The target is a DUF2218 domain-containing protein from Acidiphilium acidophilum.

Target sequence: MATTSAAKLETASAGRYLGQFCKHFAHRVPVNLAESGNAGIVTFDGGICTLRADDTALALRLDAATTEDAERFQGVIERHLARFAFREAPSLVWQISA

Starting minibinder sequence: DDDDDDDFDFDDLEDLIFRVIKNLLFRYRAMLNGKGKKAFEFAELLLKSKTLKELVKLFKENKDYFSPKYARQIELLLRIYEALAQQ

A model of the two together, with the target as the first chain:
């Protein structure tokens, strides 16, 4: 069953983290980055991660085909974001809906 | 006027979704030749499409020619677009 997971990281560095995340995955999966650098789409096998950045936050949305894929990709996103934003020690809280 | 004049944070994401769907449908068009459908004619219609509604129509008319995996990717992108349209 398809699910949507959403999380938000409050940060002044959202654009930088979005860019780092997208560049990391561009070698593995299709990635599309807006010319502004403030929006991106990472297309996983079985899931779509959308990222949006403004001056105050990085917003993350994950749409997955199954709940198992949602849990797997949430973990992938958290581990990579923890690397890029290590000084902030990010802790994502996912809001899940169908 | 085109939608490009309105792109800010949400407009950027809507434009990305349109481009991603269009690019994926173009990439997947090769499956149409293997299914007895002409990919060249599909590509011409796809390149003429300027709205998401046109892309959705073209996708739905040809959905059964794509592998389920690739059709599911398009459907997930449409799910994201529909959520944005409700904001």
């Amino acid at each position: 069953m398809a699910t949507t997971s959403a999380a938000k990281l409050e940060t002044a560095s959202a654009g930088r983290y979005l860019g780092q995340f997208c560049k990391h995955f561009a070698h593995r999966v299709p990635v599309n980055l807006a010319e502004s650098g403030n929006a991106g789409i990472v297309t996983f096998d079985g899931g779509i991660c959308t990222l949006r950045a403004d001056d105050t936050a990085l917003a993350l949305r994950l749409d997955a085909a199954t709940t198992e894929d949602a849990e797997r990709f949430q973990g992938v996103i958290e581990r990579h974001l923890a690397r890029f934003a290590f000084r902030e020690a990010p802790s994502l809280v996912w809001q899940i809906s169908a | 006027d085109d939608d490009d004049d309105d792109d800010f944070d949400f407009d950027d994401l809507e434009d990305l979704i349109f481009r991603v769907i269009k690019n994926l449908l173009f990439r997947y068009r090769a499956m149409l030749n293997g299914k007895g459908k002409k990919a060249f004619e599909f590509a011409e219609l796809l390149l003429k499409s300027k709205t998401l509604k046109e892309l959705v129509k073209l996708f739905k008319e040809n959905k059964d020619y794509f592998s389920p995996k690739y059709a599911r990717q398009i459907e997930l992108l449409l799910r994201i677009y529909e959520a944005l349209a409700q904001q």

Every structure and every shift in binding described here is a computed prediction, not a measurement.

With I80T, the first candidate is predicted to bind the target less tightly than the starting design. Ile80, on the binder's helix 4, rests against the target's strand residues Ile48, Thr50 and Asp63. Threonine keeps the branched shape but is smaller and more polar, and the candidate cannot be placed on the target with confidence. Lost nonpolar surface is a plausible cause. The starting design remains the running best.

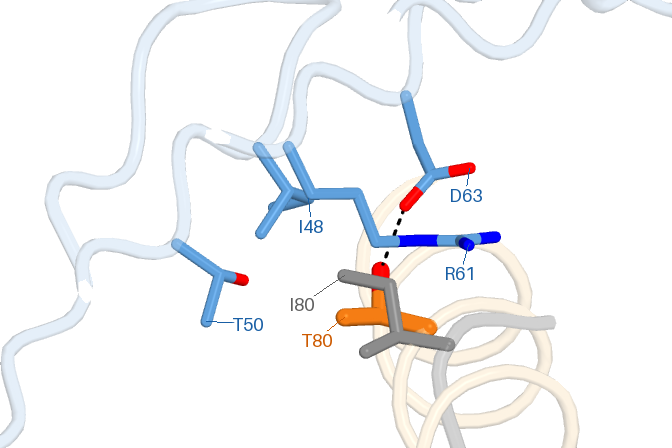
The I80T change, with the old side chain in gray, the new one in orange, and target residues Ile48, Thr50, Arg61 and Asp63 in blue. Only one of the repeated predictions is pictured each time, with dashes for its possible hydrogen bonds; the text counts only contacts that most of the models share.

For binding to the target, R27I+A83L is predicted to be very harmful. The binder's Arg27, on helix 1, only grazes target Pro30, and its Ala83, on helix 4, only grazes target Arg61. With both replaced, no reliable binding arrangement emerges. Bulky hydrophobic groups may suit these margins poorly, but such faint contacts do not explain the loss, and neither change can be blamed alone.

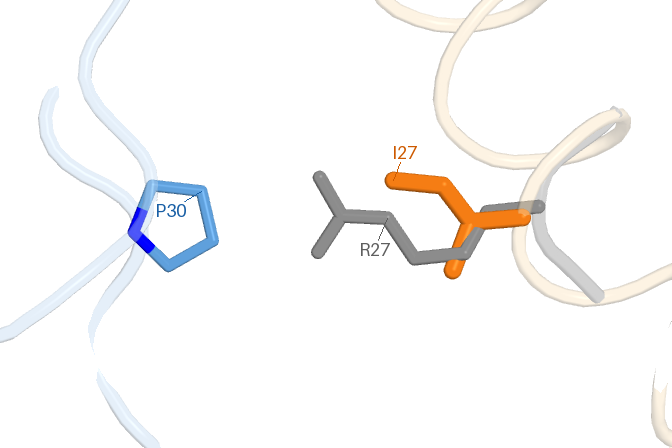
R27I beside target Pro30, with the candidate laid onto the earlier design's pose.

Q73Y+R79T merits a look because it greatly impairs predicted binding. On helix 4, Gln73 lightly brushes the target's Thr43, Phe44 and Ile48. The binder's Arg79 does much more: it forms a salt bridge with target Asp63, lies against Ala2, and hydrogen-bonds to Thr4 and the backbone of Ala98, despite the like charge of target Arg61 nearby. The candidate has no dependable docked position. A short, neutral threonine probably cannot sustain that network, although the bulky tyrosine may also contribute.

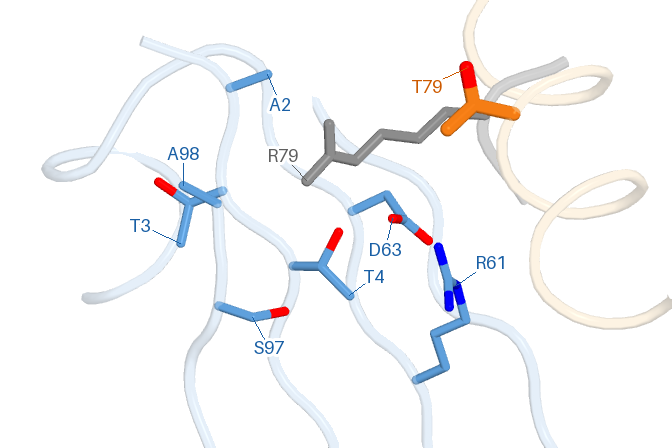
R79T among target residues Ala2, Thr4, Arg61, Asp63 and Ala98.

Relative to the running best, N23T is expected to be about neutral for binding. Asn23, on helix 1, makes only glancing contact with target Asn32, and threonine finds no lasting partner. Exchanging one small polar group for another seems to matter little here, and the change is not kept.

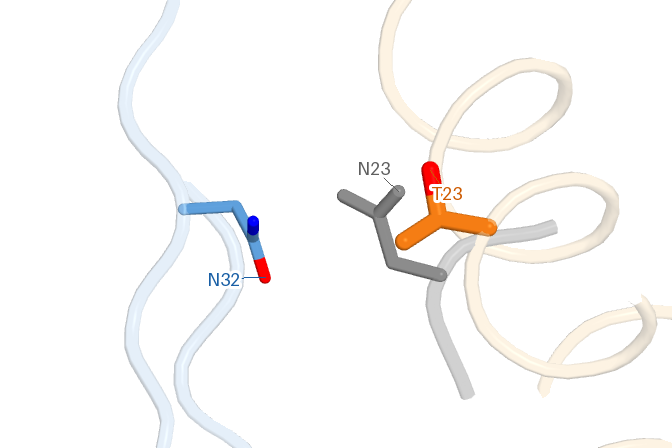
N23T beside target Asn32.

The model suggests that L13M leaves affinity much higher than before. Leu13, on helix 1, lies against the target's Ile41, Thr50 and Arg52, and methionine meets the same residues. Its longer, unbranched chain may fit more closely over their nonpolar parts. Elsewhere, the binder's Arg79 loses both its unfavorable closeness to target Arg61 and its hydrogen bond to the Ala98 backbone. This candidate becomes the running best.

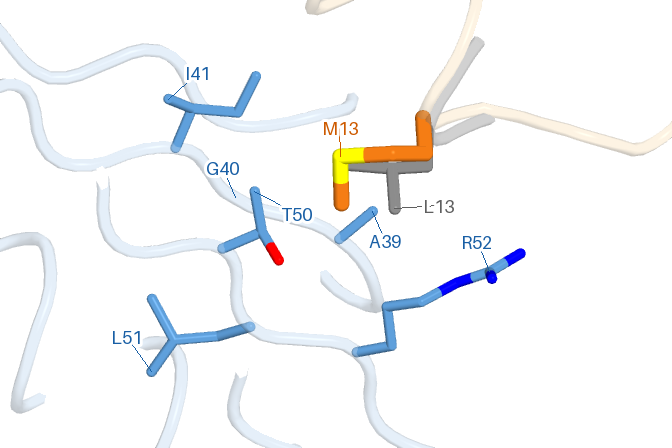
L13M against target residues including Ile41, Thr50 and Arg52.

Next is L16V. Predicted affinity for the target: much worse. Leu16, on helix 1, spreads across the target's Asn32, Leu33, Ala34, Ala39, Gly40 and Ile41. Valine, shorter by a carbon, retains only Asn32, Ala34 and Ile41. New contacts from binder Met13 to target Ala39 and from binder Leu77 to target Ile41 do not compensate. The small alanine and glycine probably leave a hollow that takes leucine's reach to fill.

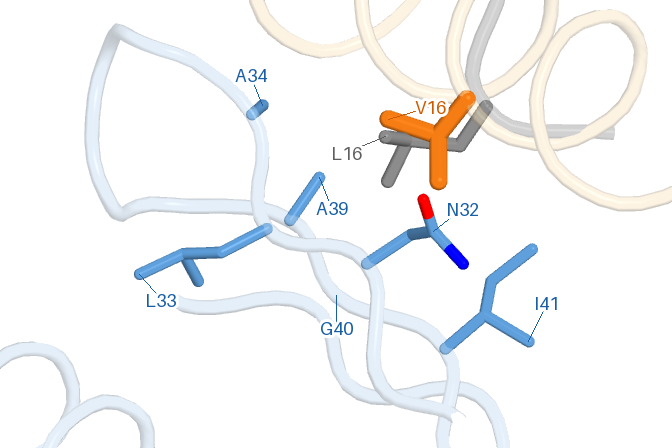
L16V over target residues Asn32, Leu33, Ala34, Ala39, Gly40 and Ile41.

With L16K, the binder is predicted to hold the target far less tightly. Leucine's broad contact gives way to a complex with no trustworthy geometry. Lysine has the length that valine lacks, but would bring a charge into a patch with no acidic partner. Together, these candidates suggest that the site needs both reach and nonpolar character, and Leu16 stays.

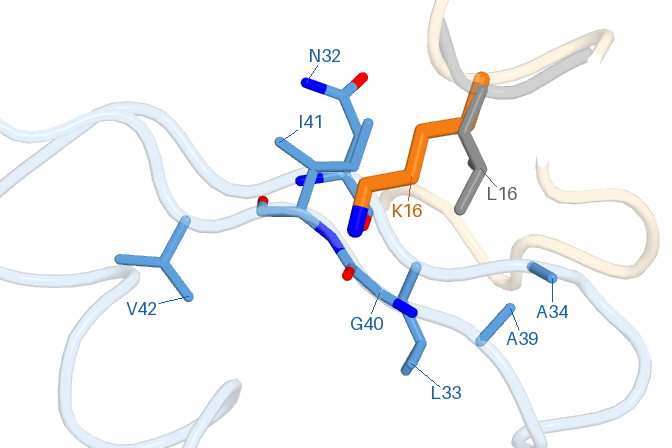
L16K laid onto the earlier design's pose, with target residues Asn32 to Ala34 and Ala39 to Val42.

For binding to the target, V20N+L84I is computed to be strongly harmful. Val20, on helix 1, sits against the target's Asn32 and Ile41. Asparagine keeps Asn32 and adds a hydrogen bond to target Thr43, but gives up Ile41. At binder position 84, either side chain just skims target Arg52, while binder Arg79 regains its Ala98 bond and its proximity to Arg61. The new bond to Thr43 may not repay the cost of stripping water from an amide, though L84I could share the blame.

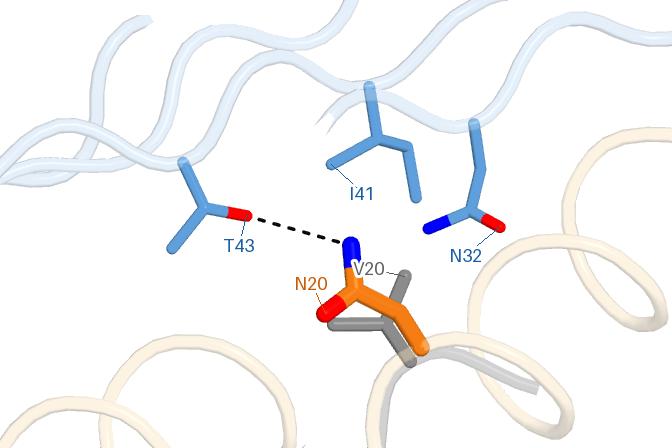
V20N with target residues Asn32, Ile41 and Thr43.

V20I is instructive because it impairs modelled binding. Isoleucine touches the target's Asn32 and Ile41 just as valine does, but the binder's Gln73 loses a hydrogen bond to the backbone of target Phe44. The extra carbon may crowd the site and disturb the fit of helix 4 nearby. The running best still carries L13M alone.

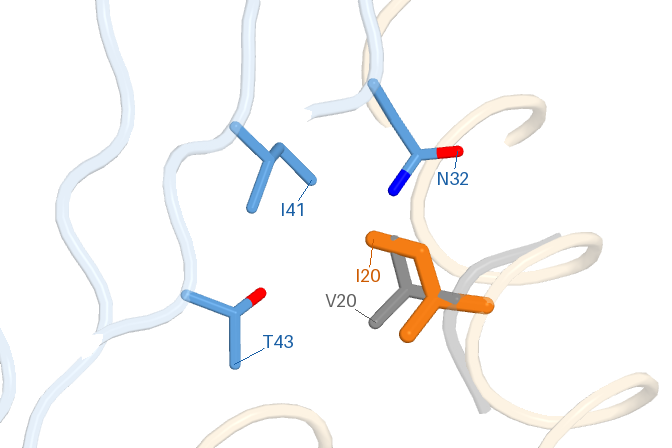
V20I with target residues Asn32, Ile41 and Thr43.

Relative to the running best, R79H is expected to be highly detrimental to binding. Arg79 here contacts target Ala2, hydrogen-bonds to Thr4 and pairs with Asp63, whereas the histidine candidate finds no convincing placement. Histidine is shorter and mostly uncharged at neutral pH, so this isolated change points to a need for arginine's reach, its charge, or both.

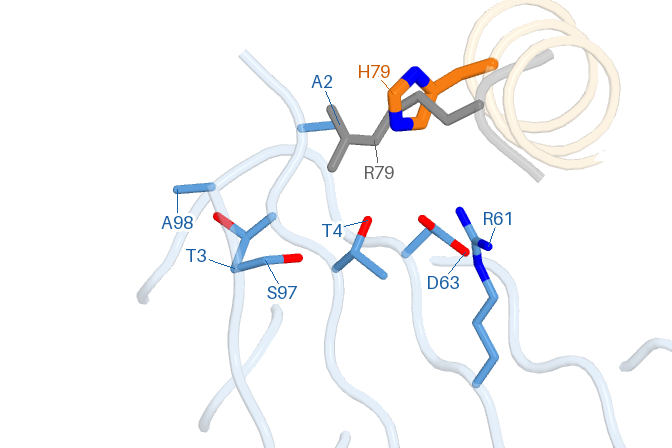
R79H among target residues Ala2, Thr4, Arg61, Asp63 and Ala98.

The model suggests that V20A+Q73N leaves affinity higher than before. Ala20 only brushes the target's Asn32 and Ile41, where valine presses against them. Asn73 preserves glutamine's hydrogen bonds to the backbone of target Phe44 and Gly46 and adds contact with Thr43. The binder's Leu24, Arg27 and Leu76 now meet target Thr43, Pro30 and Gly46 respectively, while its Lys69 loses a salt bridge to Asp45 and its Ile80 loses Thr50. The shorter side chains may let the helices settle closer, but their contributions cannot be separated. Both changes join L13M in the running best.

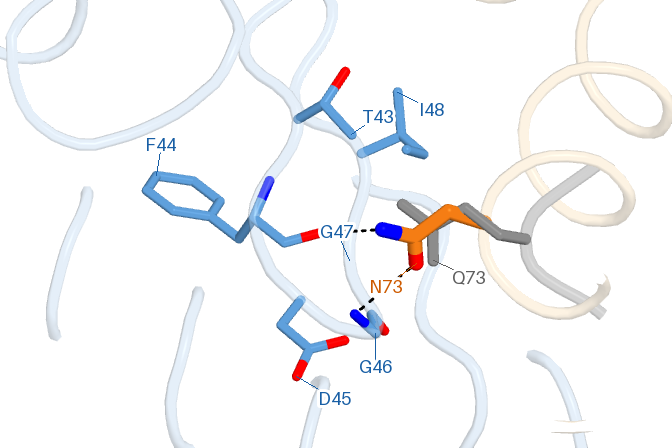
Q73N beside the target segment from Thr43 to Ile48.

With R79H, now made in this new background, the binder is predicted to bind less tightly. Arg79 lies against the target's Ala2, Thr3 and Asp63, with its salt bridge to Asp63 and its hydrogen bonds to Thr4 and the Ala98 backbone in place. Histidine scarcely reaches Thr4, Arg61 and Asp63, and binder Leu76 loses contact with target Ala65. Arginine's network apparently outweighs any repulsion from target Arg61, and Arg79 stays.

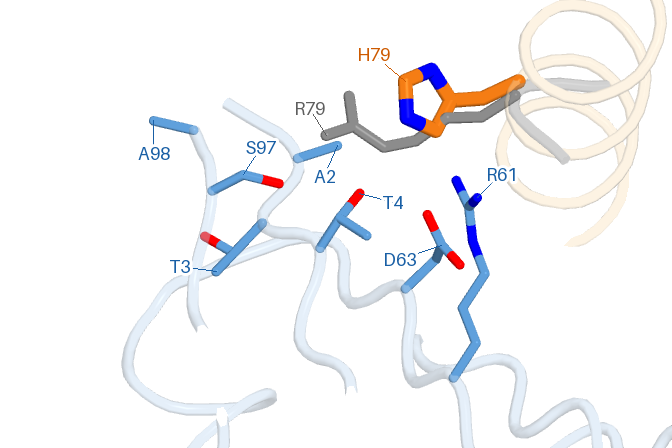
R79H with target residues Ala2, Thr3, Thr4, Arg61, Asp63 and Ala98.

For binding to the target, N73K is predicted to be harmful. Lysine lies along the target's Thr43 and Asp45, but forms no salt bridge and lacks asparagine's hydrogen bonds to the Phe44 and Gly46 backbone. Nearby contacts reshuffle: binder Leu24 moves from target Thr43 to Pro30, binder Arg27 and Leu76 lose Pro30 and Gly46 respectively, and binder Asn23 gains a hydrogen bond to Asn32. An amide matched to the backbone seems more useful than a positive charge near this acidic loop, so Asn73 remains.

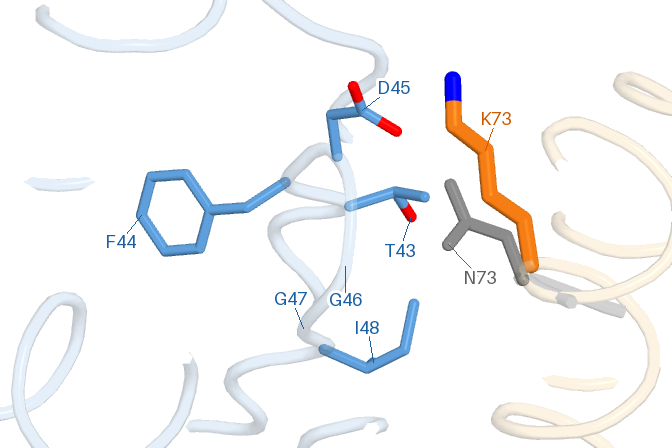
N73K beside target residues Thr43, Phe44, Asp45 and Gly46.

D9E is of interest because it hardly moves predicted binding. Asp9, in a binder loop, has no steady contact with the target. The longer glutamate just reaches target Arg52, without forming a salt bridge, while binder Asn73 loses its bond to the Phe44 backbone. The position appears peripheral, and the change is not carried forward.

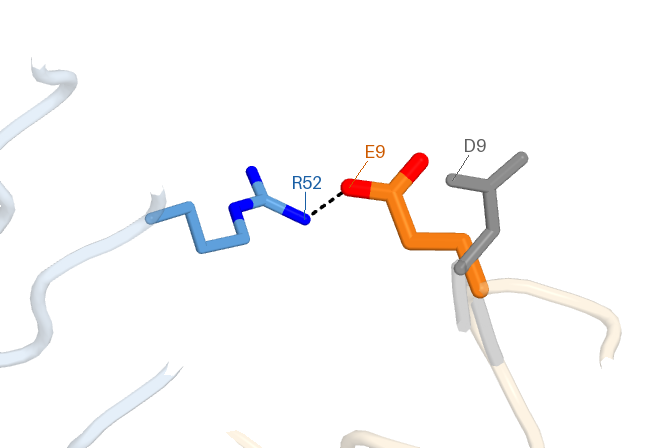
D9E near target Arg52.

Relative to the running best, A20H+L24F is expected to be severely detrimental to binding. Where alanine makes little contact, His20 presses on the target's Pro30, Val31, Asn32, Ile41 and Thr43, and hydrogen-bonds to Asn32 and Thr43. Phe24 meets target Pro30 in place of Thr43. Although binder Ile80 regains Thr50, helix 1 pays elsewhere: Leu16 loses target Ile41, Arg19 loses its hydrogen bond to the Leu33 backbone, and Arg27 loses Pro30. Either ring, or both, may wedge the helix out of position, so that local gains come at the expense of the wider fit.

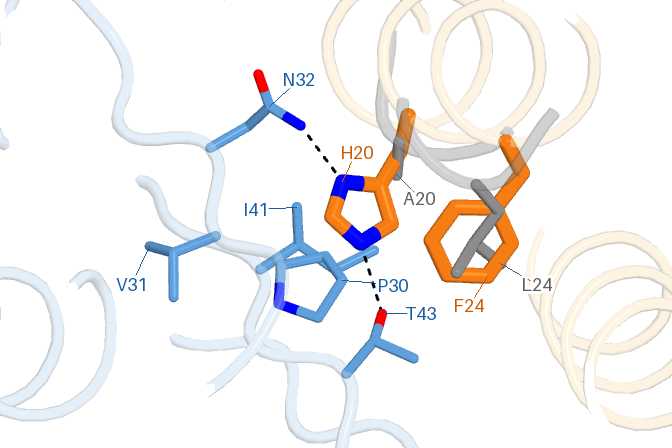
A20H+L24F with target residues Pro30, Val31, Asn32, Ile41 and Thr43.

The model suggests that D12E+R19Q leaves affinity about where it is. On helix 1, Asp12 only skims target Ser36, whereas glutamate hydrogen-bonds to it and rests on Ala34 and Ala39. Gln19 surrenders arginine's bond to the backbone of target Leu33 and merely grazes Asn32. Salt bridges form from binder Asp11 to target Arg52 and from binder Lys69 to target Asp45, while Asn73 loses its bond to target Phe44. Gains and losses may cancel, and neither change is kept.

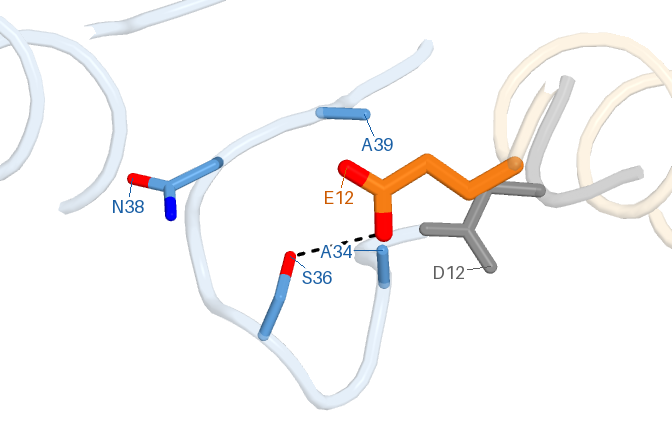
D12E with target residues Ala34, Ser36, Asn38 and Ala39.

Next is I17M. Predicted affinity for the target: worse. At this helix 1 position, both side chains make only slight contact with target Ile41, so direct contacts do not explain the result. The binder's Asn73 loses its bond to target Phe44 and its Leu77 loses Ile41, although its Asn23 and Lys69 gain polar links to Asn32 and Asp45. Ile17 may help hold the binder's helices in register, and it is retained.

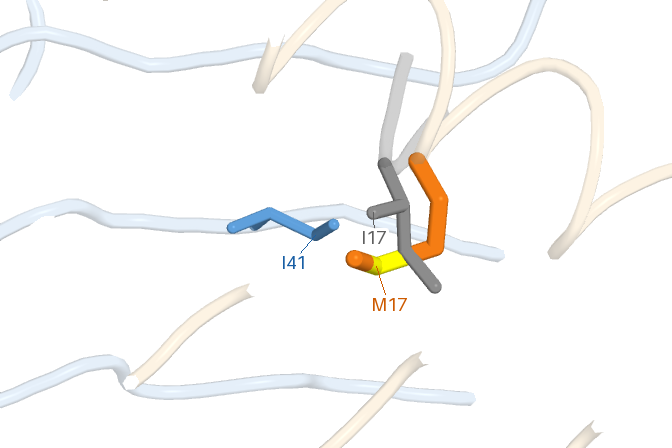
I17M beside target Ile41.

The best design overall carries L13M+V20A+Q73N. It is predicted to bind far better than the starting design, and its interface is modelled with confidence.

Final sequence: DDDDDDDFDFDDMEDLIFRAIKNLLFRYRAMLNGKGKKAFEFAELLLKSKTLKELVKLFKENKDYFSPKYARNIELLLRIYEALAQQ

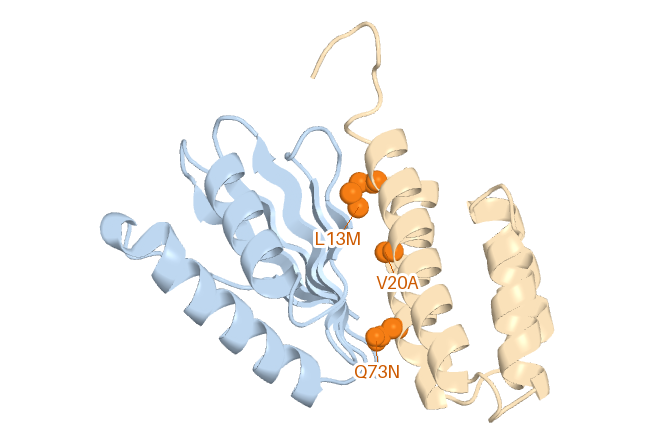
The whole final complex, with the target in pale blue, the binder in pale orange, and the side chains changed by L13M+V20A+Q73N as orange spheres.

Against this target, the predictions favor nonpolar side chains from helices 1 and 4 laid across the strands around Ile41 and Ile48. On helix 1, they prefer flexible methionine at position 13, over target Ile41, Thr50 and Arg52, and leucine at 16, reaching target Ala39 and Gly40. On helix 4, Leu76, Leu77 and Ile80 cover target Ile48. A small residue at binder position 20 and a short amide at 73 are favored as a pair, with the amide bonding to the backbone of target Phe44 and Gly46. Arginine at 79 supplies a polar anchor to target Asp63 and Thr4, while the binder's Arg72 pairs with target Asp45.

The predictions disfavor a shorter or charged residue at binder position 16, methionine at 17, added bulk at 20, lysine at 73, threonine at 80 and the loss of arginine at 79. They are largely indifferent to the conservative changes at 9 and 23. Above all, they favor side chains that fit without unsettling the contacts around them.